A helical minibinder against ribosomal protein uS5

The surface this binder covers on uS5, a protein of the bacterial small ribosomal subunit, is made of strands, a short loop and nearby helices, with hydrophobic side chains lying among charged ones. The binder has 64 residues and lays two helices across it. Every structure and binding effect described here is computed, and none has been measured.

Target sequence: MFKKSGRKFQTKREKSEFDQKTLDIRRVTRVVAGGKRFRFRATVVLGDHKGRVGVGVDKGADTSEAIEKAARAAKKHLIIITIKNGTIPYEVIGKFSSAKVILKPAGEGHGIVAGGPVRVVVGLAGITNITSKILGTTTNKLNNARAAIEALKKLKMKSEKSKIKE

Starting binder: SHHYDAEERGIFRRAAREMEADVRQKQRMLRSGKGLSRKRMAQLRREIRIMKGHIRNHKRRFLQ

The two are predicted to dock like this:
């Protein structure tokens, strides 16, 4: 019986390909017919230290499930950037909701100077030298991490603009 | 892979404390009994039992 889909015959993906960091776990309440149910929301960053990084958020019945689902979401939303000499090629600004983050190139030996969620994102991307600042007023870890992703996408977006040639 | 950095361990400890606080709040509601039907009290006891299980599993997996 091989008529079913047959699209993926055996794709092996090494789990060690990505490092994972949990940024946040919080309890959320869901109201259902029988009363309140406990749900957990996890925010996770995945990265391969080779230019691939993603942020995911999801909910689960317990914290372990929430983390696993958030990691799957992060993998679905991976971005790919080109890192040269351990840094980014130019200054970028990213925004998400009220979060605003600026990323600036830095020279060899500088290290990562970044606020918590931003540091996790750029570190897992494989950046070793960068200066950053959270410019927005929010302390929401998910939104600050997503703003960092939006900033890094500016590197990807510049590549897409070149490709389009308009 | 199994090892969490200090910041992650702090996140996991805070999550456990928040879940424990929720359990304590529900236990207080049961002790008061004010305005609670038998059905609602049974539901609260079930919720407490479930959350205590989640706390145990969380501590075992993340706070060892």
């Amino acid at each position: 019986m091989f008529k079913k889909s047959g699209r993926k015959f055996q794709t092996k993906r090494e789990k060690s390909e990505f490092d994972q960091k949990t940024l946040d776990i919080r309890r959320v309440t869901r109201v259902v017919a029988g009363g309140k149910r406990f749900r957990f929301r996890a925010t996770v960053v995945l990265g391969d230290h080779k230019g691939r990084v993603g942020v995911g958020v999801d909910k689960g019945a317990d914290t372990s499930e929430a983390i696993e689902k958030a990691a799957r979401a992060a993998k679905k939303h991976l971005i790919i950037i080109t890192i040269k000499n351990g840094t980014i090629p130019y200054e970028v600004i990213g925004k998400f909701s009220s979060a605003k983050v600026i990323l600036k190139p830095a020279g060899e030996g500088h290290g990562i100077v970044a606020g918590g969620p931003v540091r996790v994102v750029v570190g897992l991307a494989g950046i070793t030298n960068i200066t950053s600042k959270i410019l927005g007023t929010t302390t929401n870890k998910l939104n600050n991490a997503r703003a960092a992703i939006e900033a890094l996408k500016k590197l990807k977006m510049k590549s897409e603009k070149s490709k389009i040639k308009e | 892979s199994h090892h969490y950095d200090a910041e992650e361990r702090g996140i996991f400890r805070r999550a456990a404390r928040e879940m424990e606080a929720d359990v304590r709040q529900k236990q207080r509601m049961l002790r008061s009994g004010k305005g609670l039907s038998r059905k609602r009290m049974a539901q609260l006891r079930r919720e407490i039992r479930i959350m205590k299980g989640h706390i145990r599993n969380h501590k075992r997996r993340f706070l060892q």

At the start, the binder's first helix runs over the target's strand residues Lys21, Thr22, Ile25 and Arg27. The second helix reaches from Phe38 and Phe40, also on a strand, to the target's helical Thr63, Ser64 and Ile67. Each step mutates the working design, meaning the best so far, and is compared with it.

According to the prediction, Met51Val in the second helix makes the binder no better or worse at holding the target. Methionine lies against the target's Phe38 and Phe40, while the shorter valine reaches only Phe38. The contact with Phe40 from this position seems dispensable, and Met51 stays.

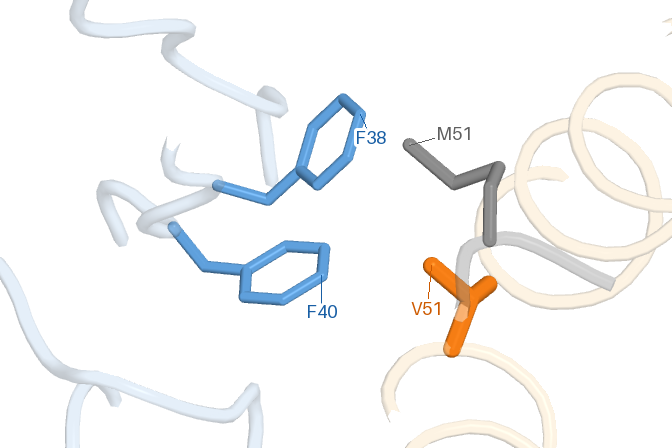
Met51Val beside the target's Phe38 and Phe40, with the old side chain gray, the new one orange and target residues blue. These views use one predicted model apiece and draw its polar contacts as dashes; the text follows the consensus of the predictions, so the two can differ.

With Glu8Gln in the first helix, predicted binding goes up. Glutamate rests on the target's Lys21 and hydrogen bonds to the backbone of Thr22. Glutamine keeps both interactions and also packs against Thr22. A neutral amide is cheaper to shield from water than a carboxylate, which may favor this closer fit. The gain comes even though binder Ile11 leaves the target's Asp24 and binder Phe12 leaves its Ile67. Gln8 joins the working design.

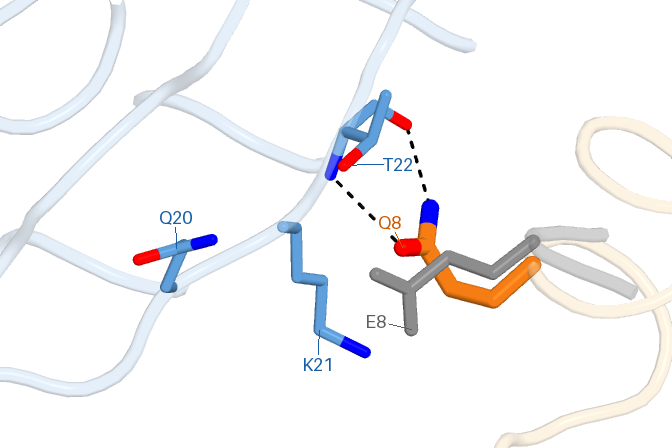
Glu8Gln with the target's Gln20, Lys21 and Thr22.

Arg61Lys, near the end of the second helix, is predicted to be neutral for binding. In the working design the arginine only grazes the target's Ser64, and lysine does the same. One long, positive side chain apparently serves as well as another here, so Arg61 remains.

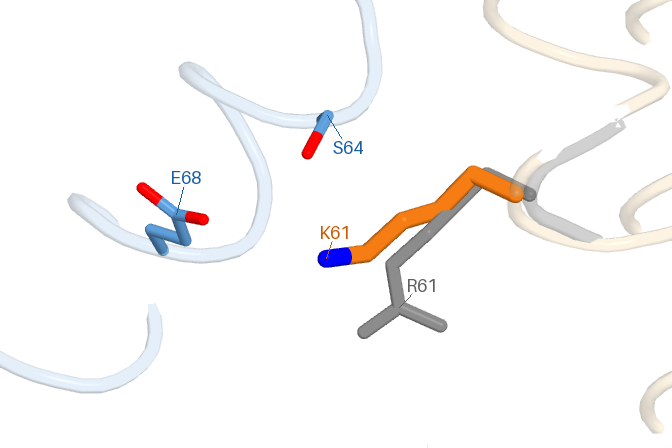
Arg61Lys with the target's Ser64 and Glu68.

In this binder, Ile11Phe and His54Trp, one in each helix, together reduce predicted binding sharply. Ile11 had nestled against the target's Thr22 and Leu23, and His54 against its Phe40 and Asp62. The mutant cannot be placed on the target with confidence, so its contacts are unknown. Either larger ring might crowd the interface, and both are dropped.

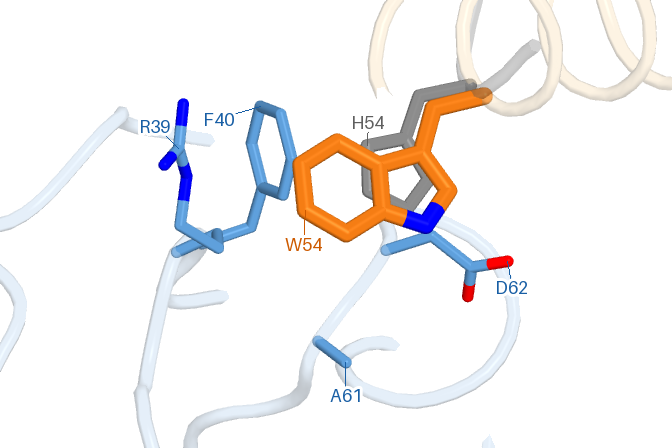
His54Trp with the target's Arg39, Phe40, Ala61 and Asp62.

What Ala15Tyr and Met19Phe in the first helix do to modelled binding is weaken it greatly. Tyrosine keeps alanine's contact with the target's Ile25 and adds packing and a hydrogen bond with Asp24. Phenylalanine keeps methionine's contact with the target's Phe40 and adds Thr63. Meanwhile, binder Ile11 comes away from the target's Thr22 and Leu23. The extra bulk may prop up the helix, so that new contacts cost existing ones. Neither mutation is kept.

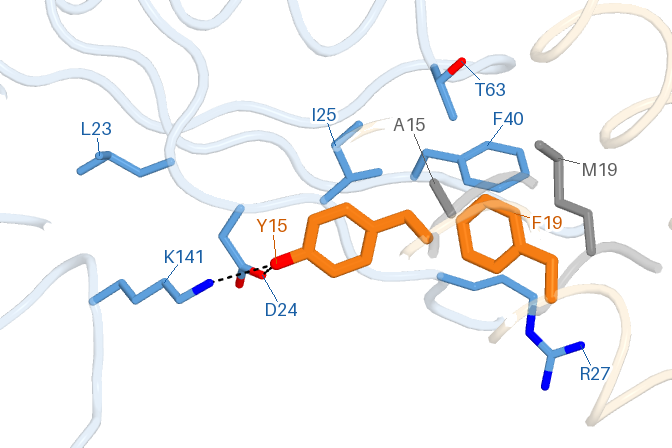
Ala15Tyr and Met19Phe among target residues including Asp24, Ile25, Phe40 and Thr63.

Owing to Phe12Met and Glu18Leu, both in the first helix, the complex is predicted to weaken substantially. The phenylalanine ring covers the target's Thr22 and Ile25, whereas methionine touches Thr22 and Ile67. Glu18 had only skimmed the target, and leucine now leans on its Arg27. Binder Met51 also loses the target's Phe40. Uncovering the hydrophobic Ile25 is a plausible cost, but the pair cannot establish that. Both are discarded.

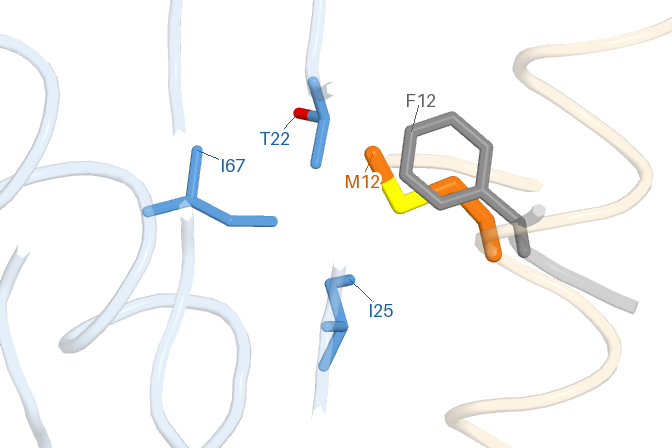
Phe12Met with the target's Thr22, Ile25 and Ile67.

Asp5Trp and Met51Leu, according to the prediction, make the binder worse at holding the target. Asp5, in the loop before the first helix, forms a salt bridge with the target's Lys21, and tryptophan finds no lasting contact in its place. Met51 in the working design touches the target's Arg27, Phe38 and Phe40, while leucine retains only Phe38. Binder Gln8 also loses its packing on the target's Thr22. Since valine was tolerated at 51, suspicion leans toward the change at 5, though it is not tested alone. The pair is set aside.

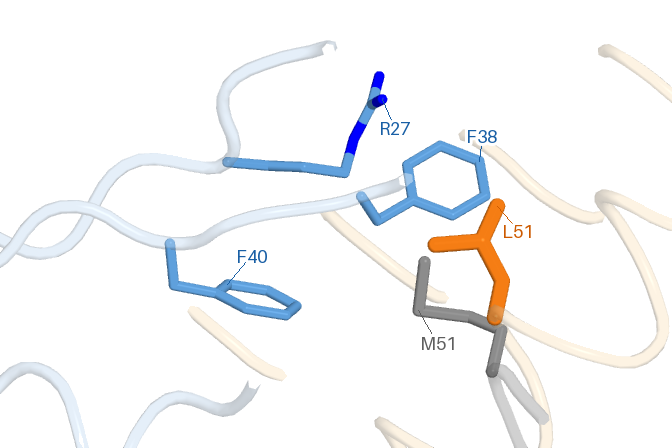
Met51Leu with the target's Arg27, Phe38 and Phe40.

When His54Tyr is made in the second helix, computed binding goes down. Histidine touches both Phe40 on the target's strand and Asp62 in its loop, but tyrosine keeps only Asp62. This site may suit a compact ring better than a long one, a reading that also fits the earlier pair containing tryptophan. His54 stays.

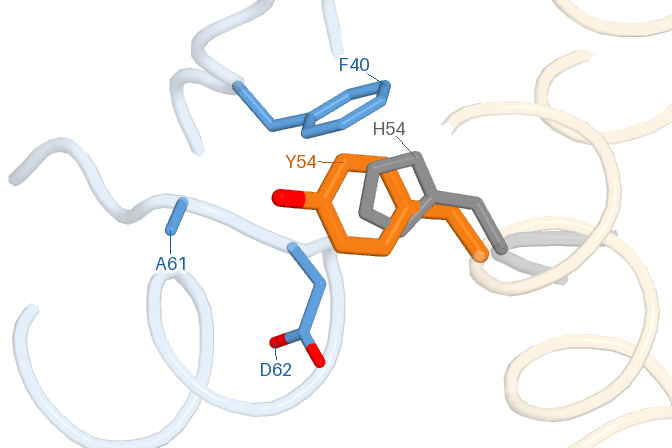
His54Tyr with the target's Phe40, Ala61 and Asp62.

Lys26Val in the first helix is predicted to be unfavorable for binding. Lysine's long carbon chain lies on the target's Phe38, which valine does not steadily reach. Binder Met51 and His54 also lose the target's Phe40. New contacts appear, including a hydrogen bond from binder Asn57 to target Asp62 and a salt bridge from binder Arg61 to target Glu68, but they apparently do not compensate. Valine's poor fit to helices may contribute too. Lys26 is retained.

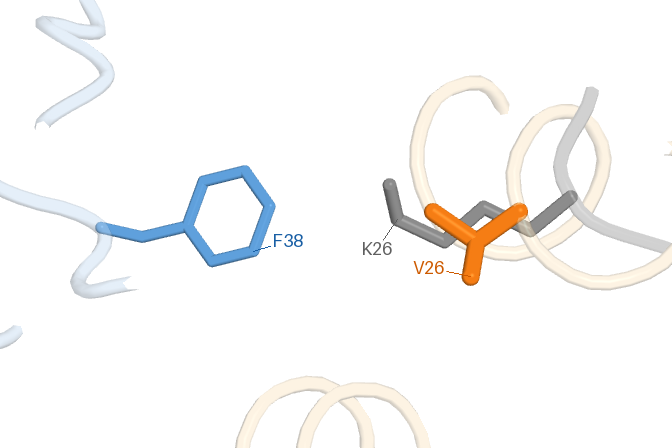
Lys26Val beside the target's Phe38.

In this binder, Phe12Lys reduces predicted binding by a wide margin. Lysine reaches from the first helix to the same target residues as phenylalanine, Thr22 and Ile25, so the contacts alone do not explain the loss. A flexible, charged chain is probably a poor substitute for a broad hydrophobic ring. Because the mutation comes alone, the effect belongs to position 12, and Phe12 stays.

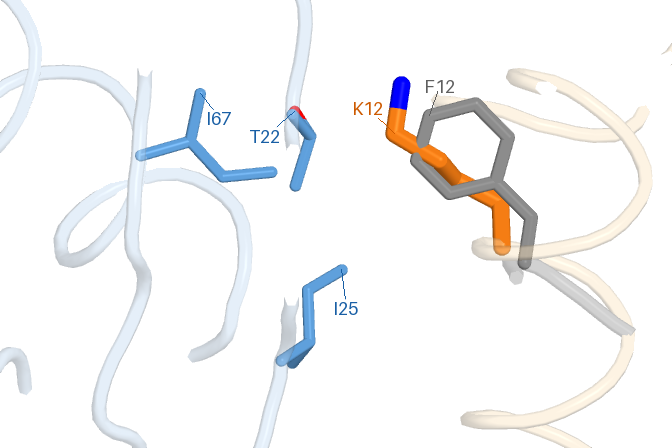
Phe12Lys with the target's Thr22, Ile25 and Ile67.

What Gln8Tyr does to predicted binding is weaken it severely. Tyrosine still rests on the target's Lys21 but gives up both the packing on Thr22 and the hydrogen bond to its backbone. The rigid ring presumably cannot put a polar group where glutamine does. Binder Phe12 gains the target's Ile67, and binder His54 gains a hydrogen bond to the backbone of target Ala61, without rescuing the design. Gln8 remains.

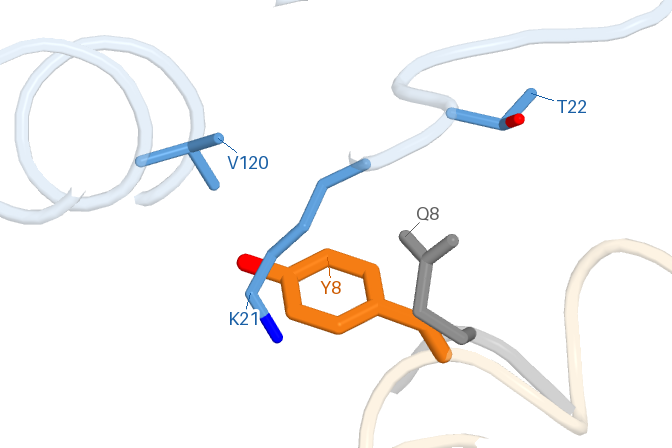
Gln8Tyr with the target's Lys21, Thr22 and Val120.

Owing to Glu7Ser and Gln8Asn, neighbors in the first helix, the modelled complex weakens a great deal. Serine loses glutamate's salt bridge to the target's Arg119. Asparagine, one carbon shorter than glutamine, merely brushes the target's Gln20, Lys21 and Thr22 and lacks the backbone hydrogen bond. The binder shifts on the surface, and its Asp5 and His54 part from the target's Lys21 and Phe40, respectively. An amide at 8 may need enough reach to be useful, though two changes are involved. Neither carries forward.

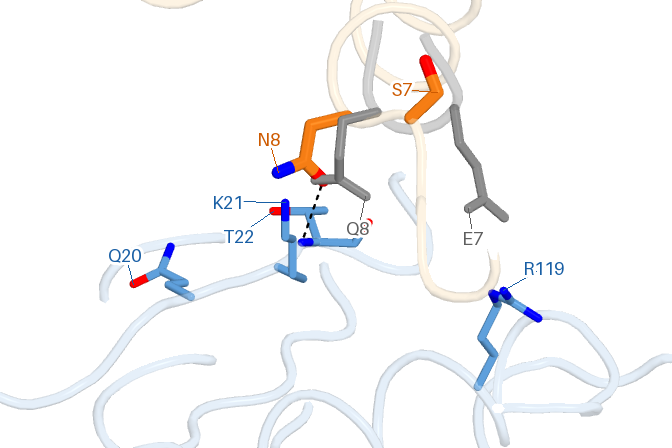
Glu7Ser and Gln8Asn with the target's Gln20, Lys21, Thr22 and Arg119.

Phe12Leu and Arg61Gln, one in each helix, make the binder far worse at holding the target, according to the prediction. Leucine only grazes the target's Ile25 and Ile67, in place of the ring's packing on Thr22 and Ile25. Glutamine stays as marginal to the target's Ser64 as arginine was, and binder His54 loses the target's Asp62. Position 12 is the likelier cause, since methionine and lysine there also came with large losses. The working design is unchanged.

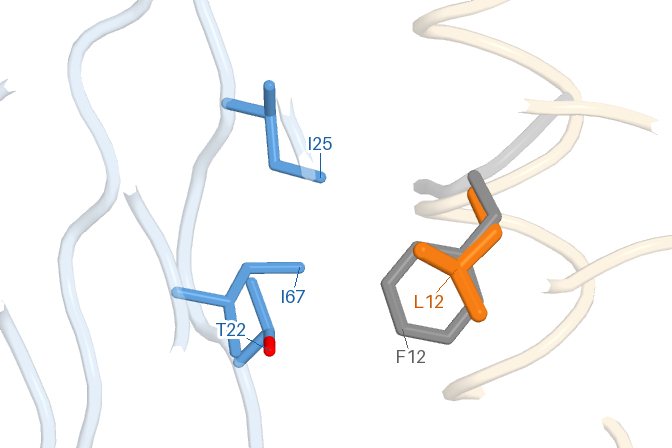
Phe12Leu with the target's Thr22, Ile25 and Ile67.

With Glu7Arg and Ile11Val in the first helix, expected binding stays about where it was. Valine preserves isoleucine's packing on the target's Thr22 and Leu23. Arginine replaces the salt bridge to the target's Arg119 with two positive charges close together, which would normally be a penalty. Perhaps water screens them, or a new contact from binder His54 to target Phe38 offsets the cost. The pair is not adopted.

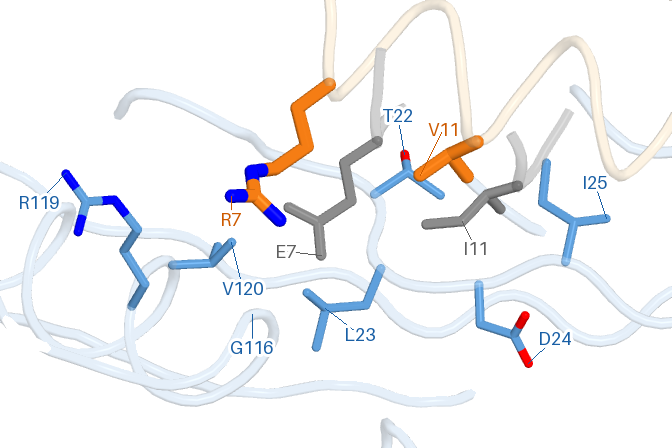
Glu7Arg and Ile11Val among target residues including Thr22, Leu23 and Arg119.

Gln8Glu and Ala15Leu, again in the first helix, are together roughly neutral for predicted binding. Glutamate keeps the hydrogen bond to the backbone of the target's Thr22 but loses the packing there. Leucine extends alanine's contact with the target's Ile25 to include Phe40. The binder shifts, and its Ile11, Met51 and His54 lose the target's Thr22, Phe40 and Asp62, respectively. Leucine may be making up for the reversal at 8, but it is never tried alone. Gln8 and Ala15 stay.

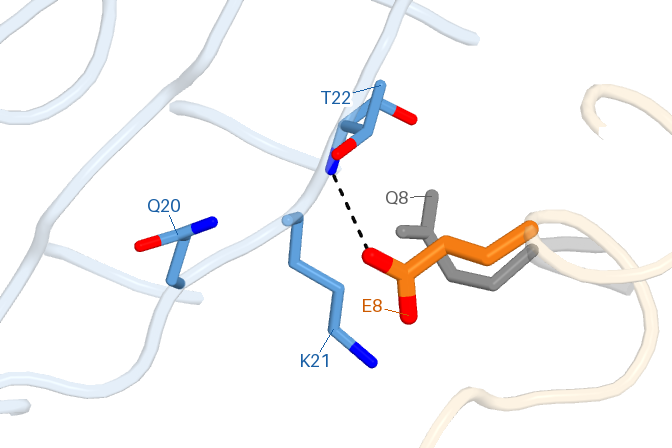
Gln8Glu with the target's Gln20, Lys21 and Thr22.

In this binder, Gln43Glu and Phe62Tyr in the second helix do not appreciably alter computed binding. Position 43 only skirts the target, near Gly35 and Lys36 before and Gly34 afterward. Tyrosine sits on the target's Ser64 and Ile67 just as phenylalanine does, which suggests room for the added hydroxyl but little use for it. Neither is taken up.

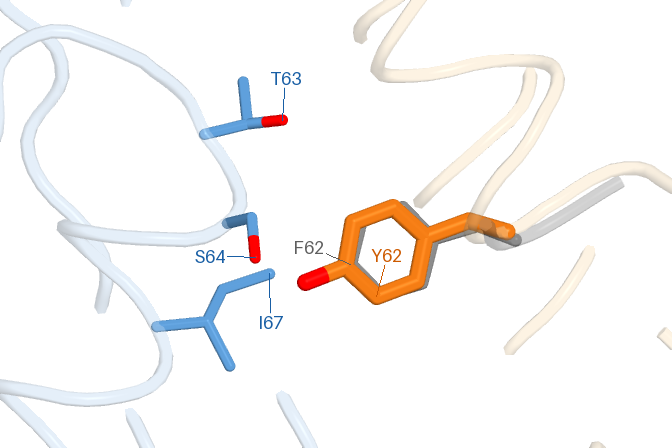
Phe62Tyr with the target's Thr63, Ser64 and Ile67.

What Glu7Asn does to predicted binding is leave it much as it is. The salt bridge from the first helix to the target's Arg119 disappears, and asparagine finds no steady partner, while binder Arg61 gains a salt bridge to the target's Glu68. Taken with the arginine variant, this suggests that the bridge at 7 is expendable. It also points to position 8 as the likelier trouble in the serine and asparagine pair. Glu7 remains.

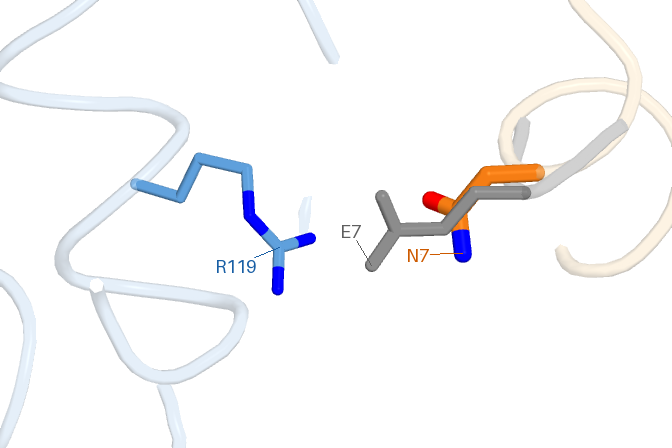
Glu7Asn beside the target's Arg119.

Owing to Glu7Asp and Gln8Glu in the first helix, the complex is expected to weaken. Aspartate keeps the negative charge but does not hold on to the target's Arg119. Glutamate again keeps the backbone hydrogen bond to the target's Thr22 without the packing, and binder Ile11 moves from that residue to Asp24. Since position 7 has tolerated losing its bridge, undoing Gln8 is the more probable cause. Both mutations are left behind.

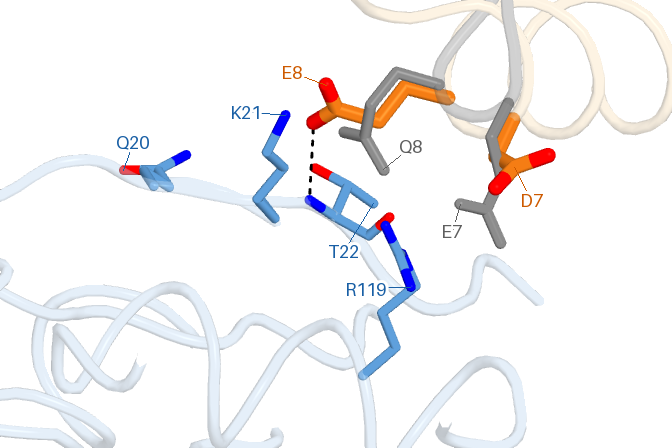
Glu7Asp and Gln8Glu with the target's Gln20, Lys21, Thr22 and Arg119.

According to the prediction, Asp22Glu in the first helix and Ile50Glu in the second make the binder better at holding the target. The longer glutamate at 22 keeps the salt bridge to the target's Arg27 and also packs against it. Ile50 had no stable contact, whereas glutamate forms a salt bridge with the target's Arg37 and lies on Phe38. Binder His54 gains the target's Phe38, while binder Met51 loses its Phe40. Long acidic side chains seem well suited to these positively charged strands, though the credit cannot be divided between the two. Both enter the working design.

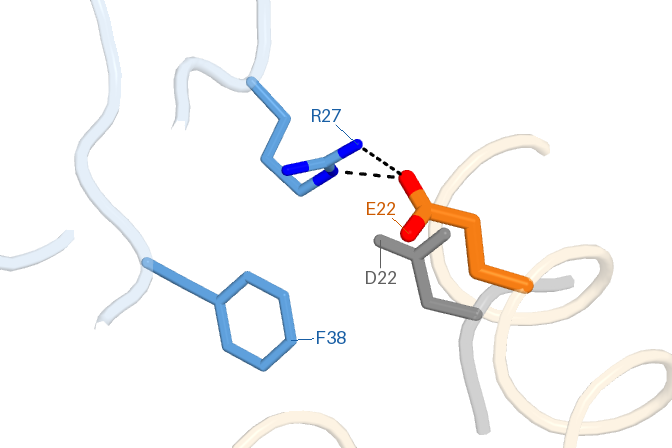
Asp22Glu with the target's Arg27 and Phe38.

The best design overall carries Glu8Gln, Asp22Glu and Ile50Glu. It is predicted to bind far better than the starting binder, and its interface is modelled with confidence.

Final binder: SHHYDAEQRGIFRRAAREMEAEVRQKQRMLRSGKGLSRKRMAQLRREIREMKGHIRNHKRRFLQ

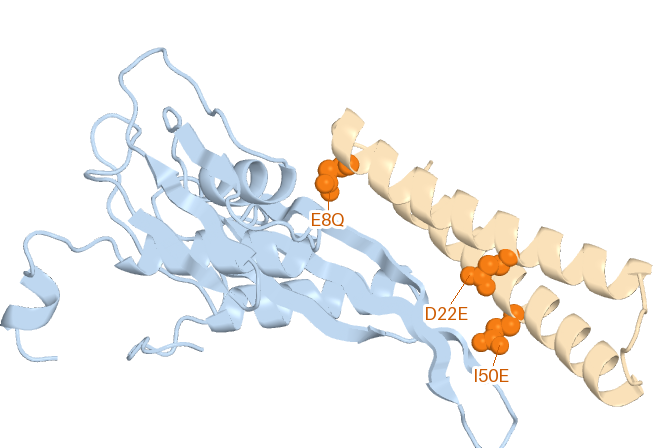
The whole final complex, with the target pale blue, the binder pale orange and the side chains that differ from the start as orange spheres.

On the target's strand from Lys21 to Ile25, the predictions favor glutamine at binder position 8, which packs on Thr22 and hydrogen bonds to its backbone, and phenylalanine at 12, which covers Thr22 and Ile25. A branched aliphatic side chain at 11 and the salt bridge from binder Asp5 to target Lys21 accompany them. Around the target's Phe38 and Phe40, they favor histidine at 54, with Met19 and Met51 supplying hydrophobic contact. Lysine is preferred to valine at 26, although its contact with Phe38 is not evident in the final model. Glutamates at 22 and 50, tested only together, meet the target's Arg27 and Arg37.

At the far end, binder His58 hydrogen bonds to the target's Thr63, a contact no step tests, and either phenylalanine or tyrosine at 62 covers its Ser64 and Ile67. Positions 7, 43, 51 and 61 accept some change. The predictions argue against replacing Phe12, giving up the backbone hydrogen bond at 8, or putting a larger ring at 54. New aromatics at 5, 11, 15 and 19 also call for caution, although each appeared only as part of a pair.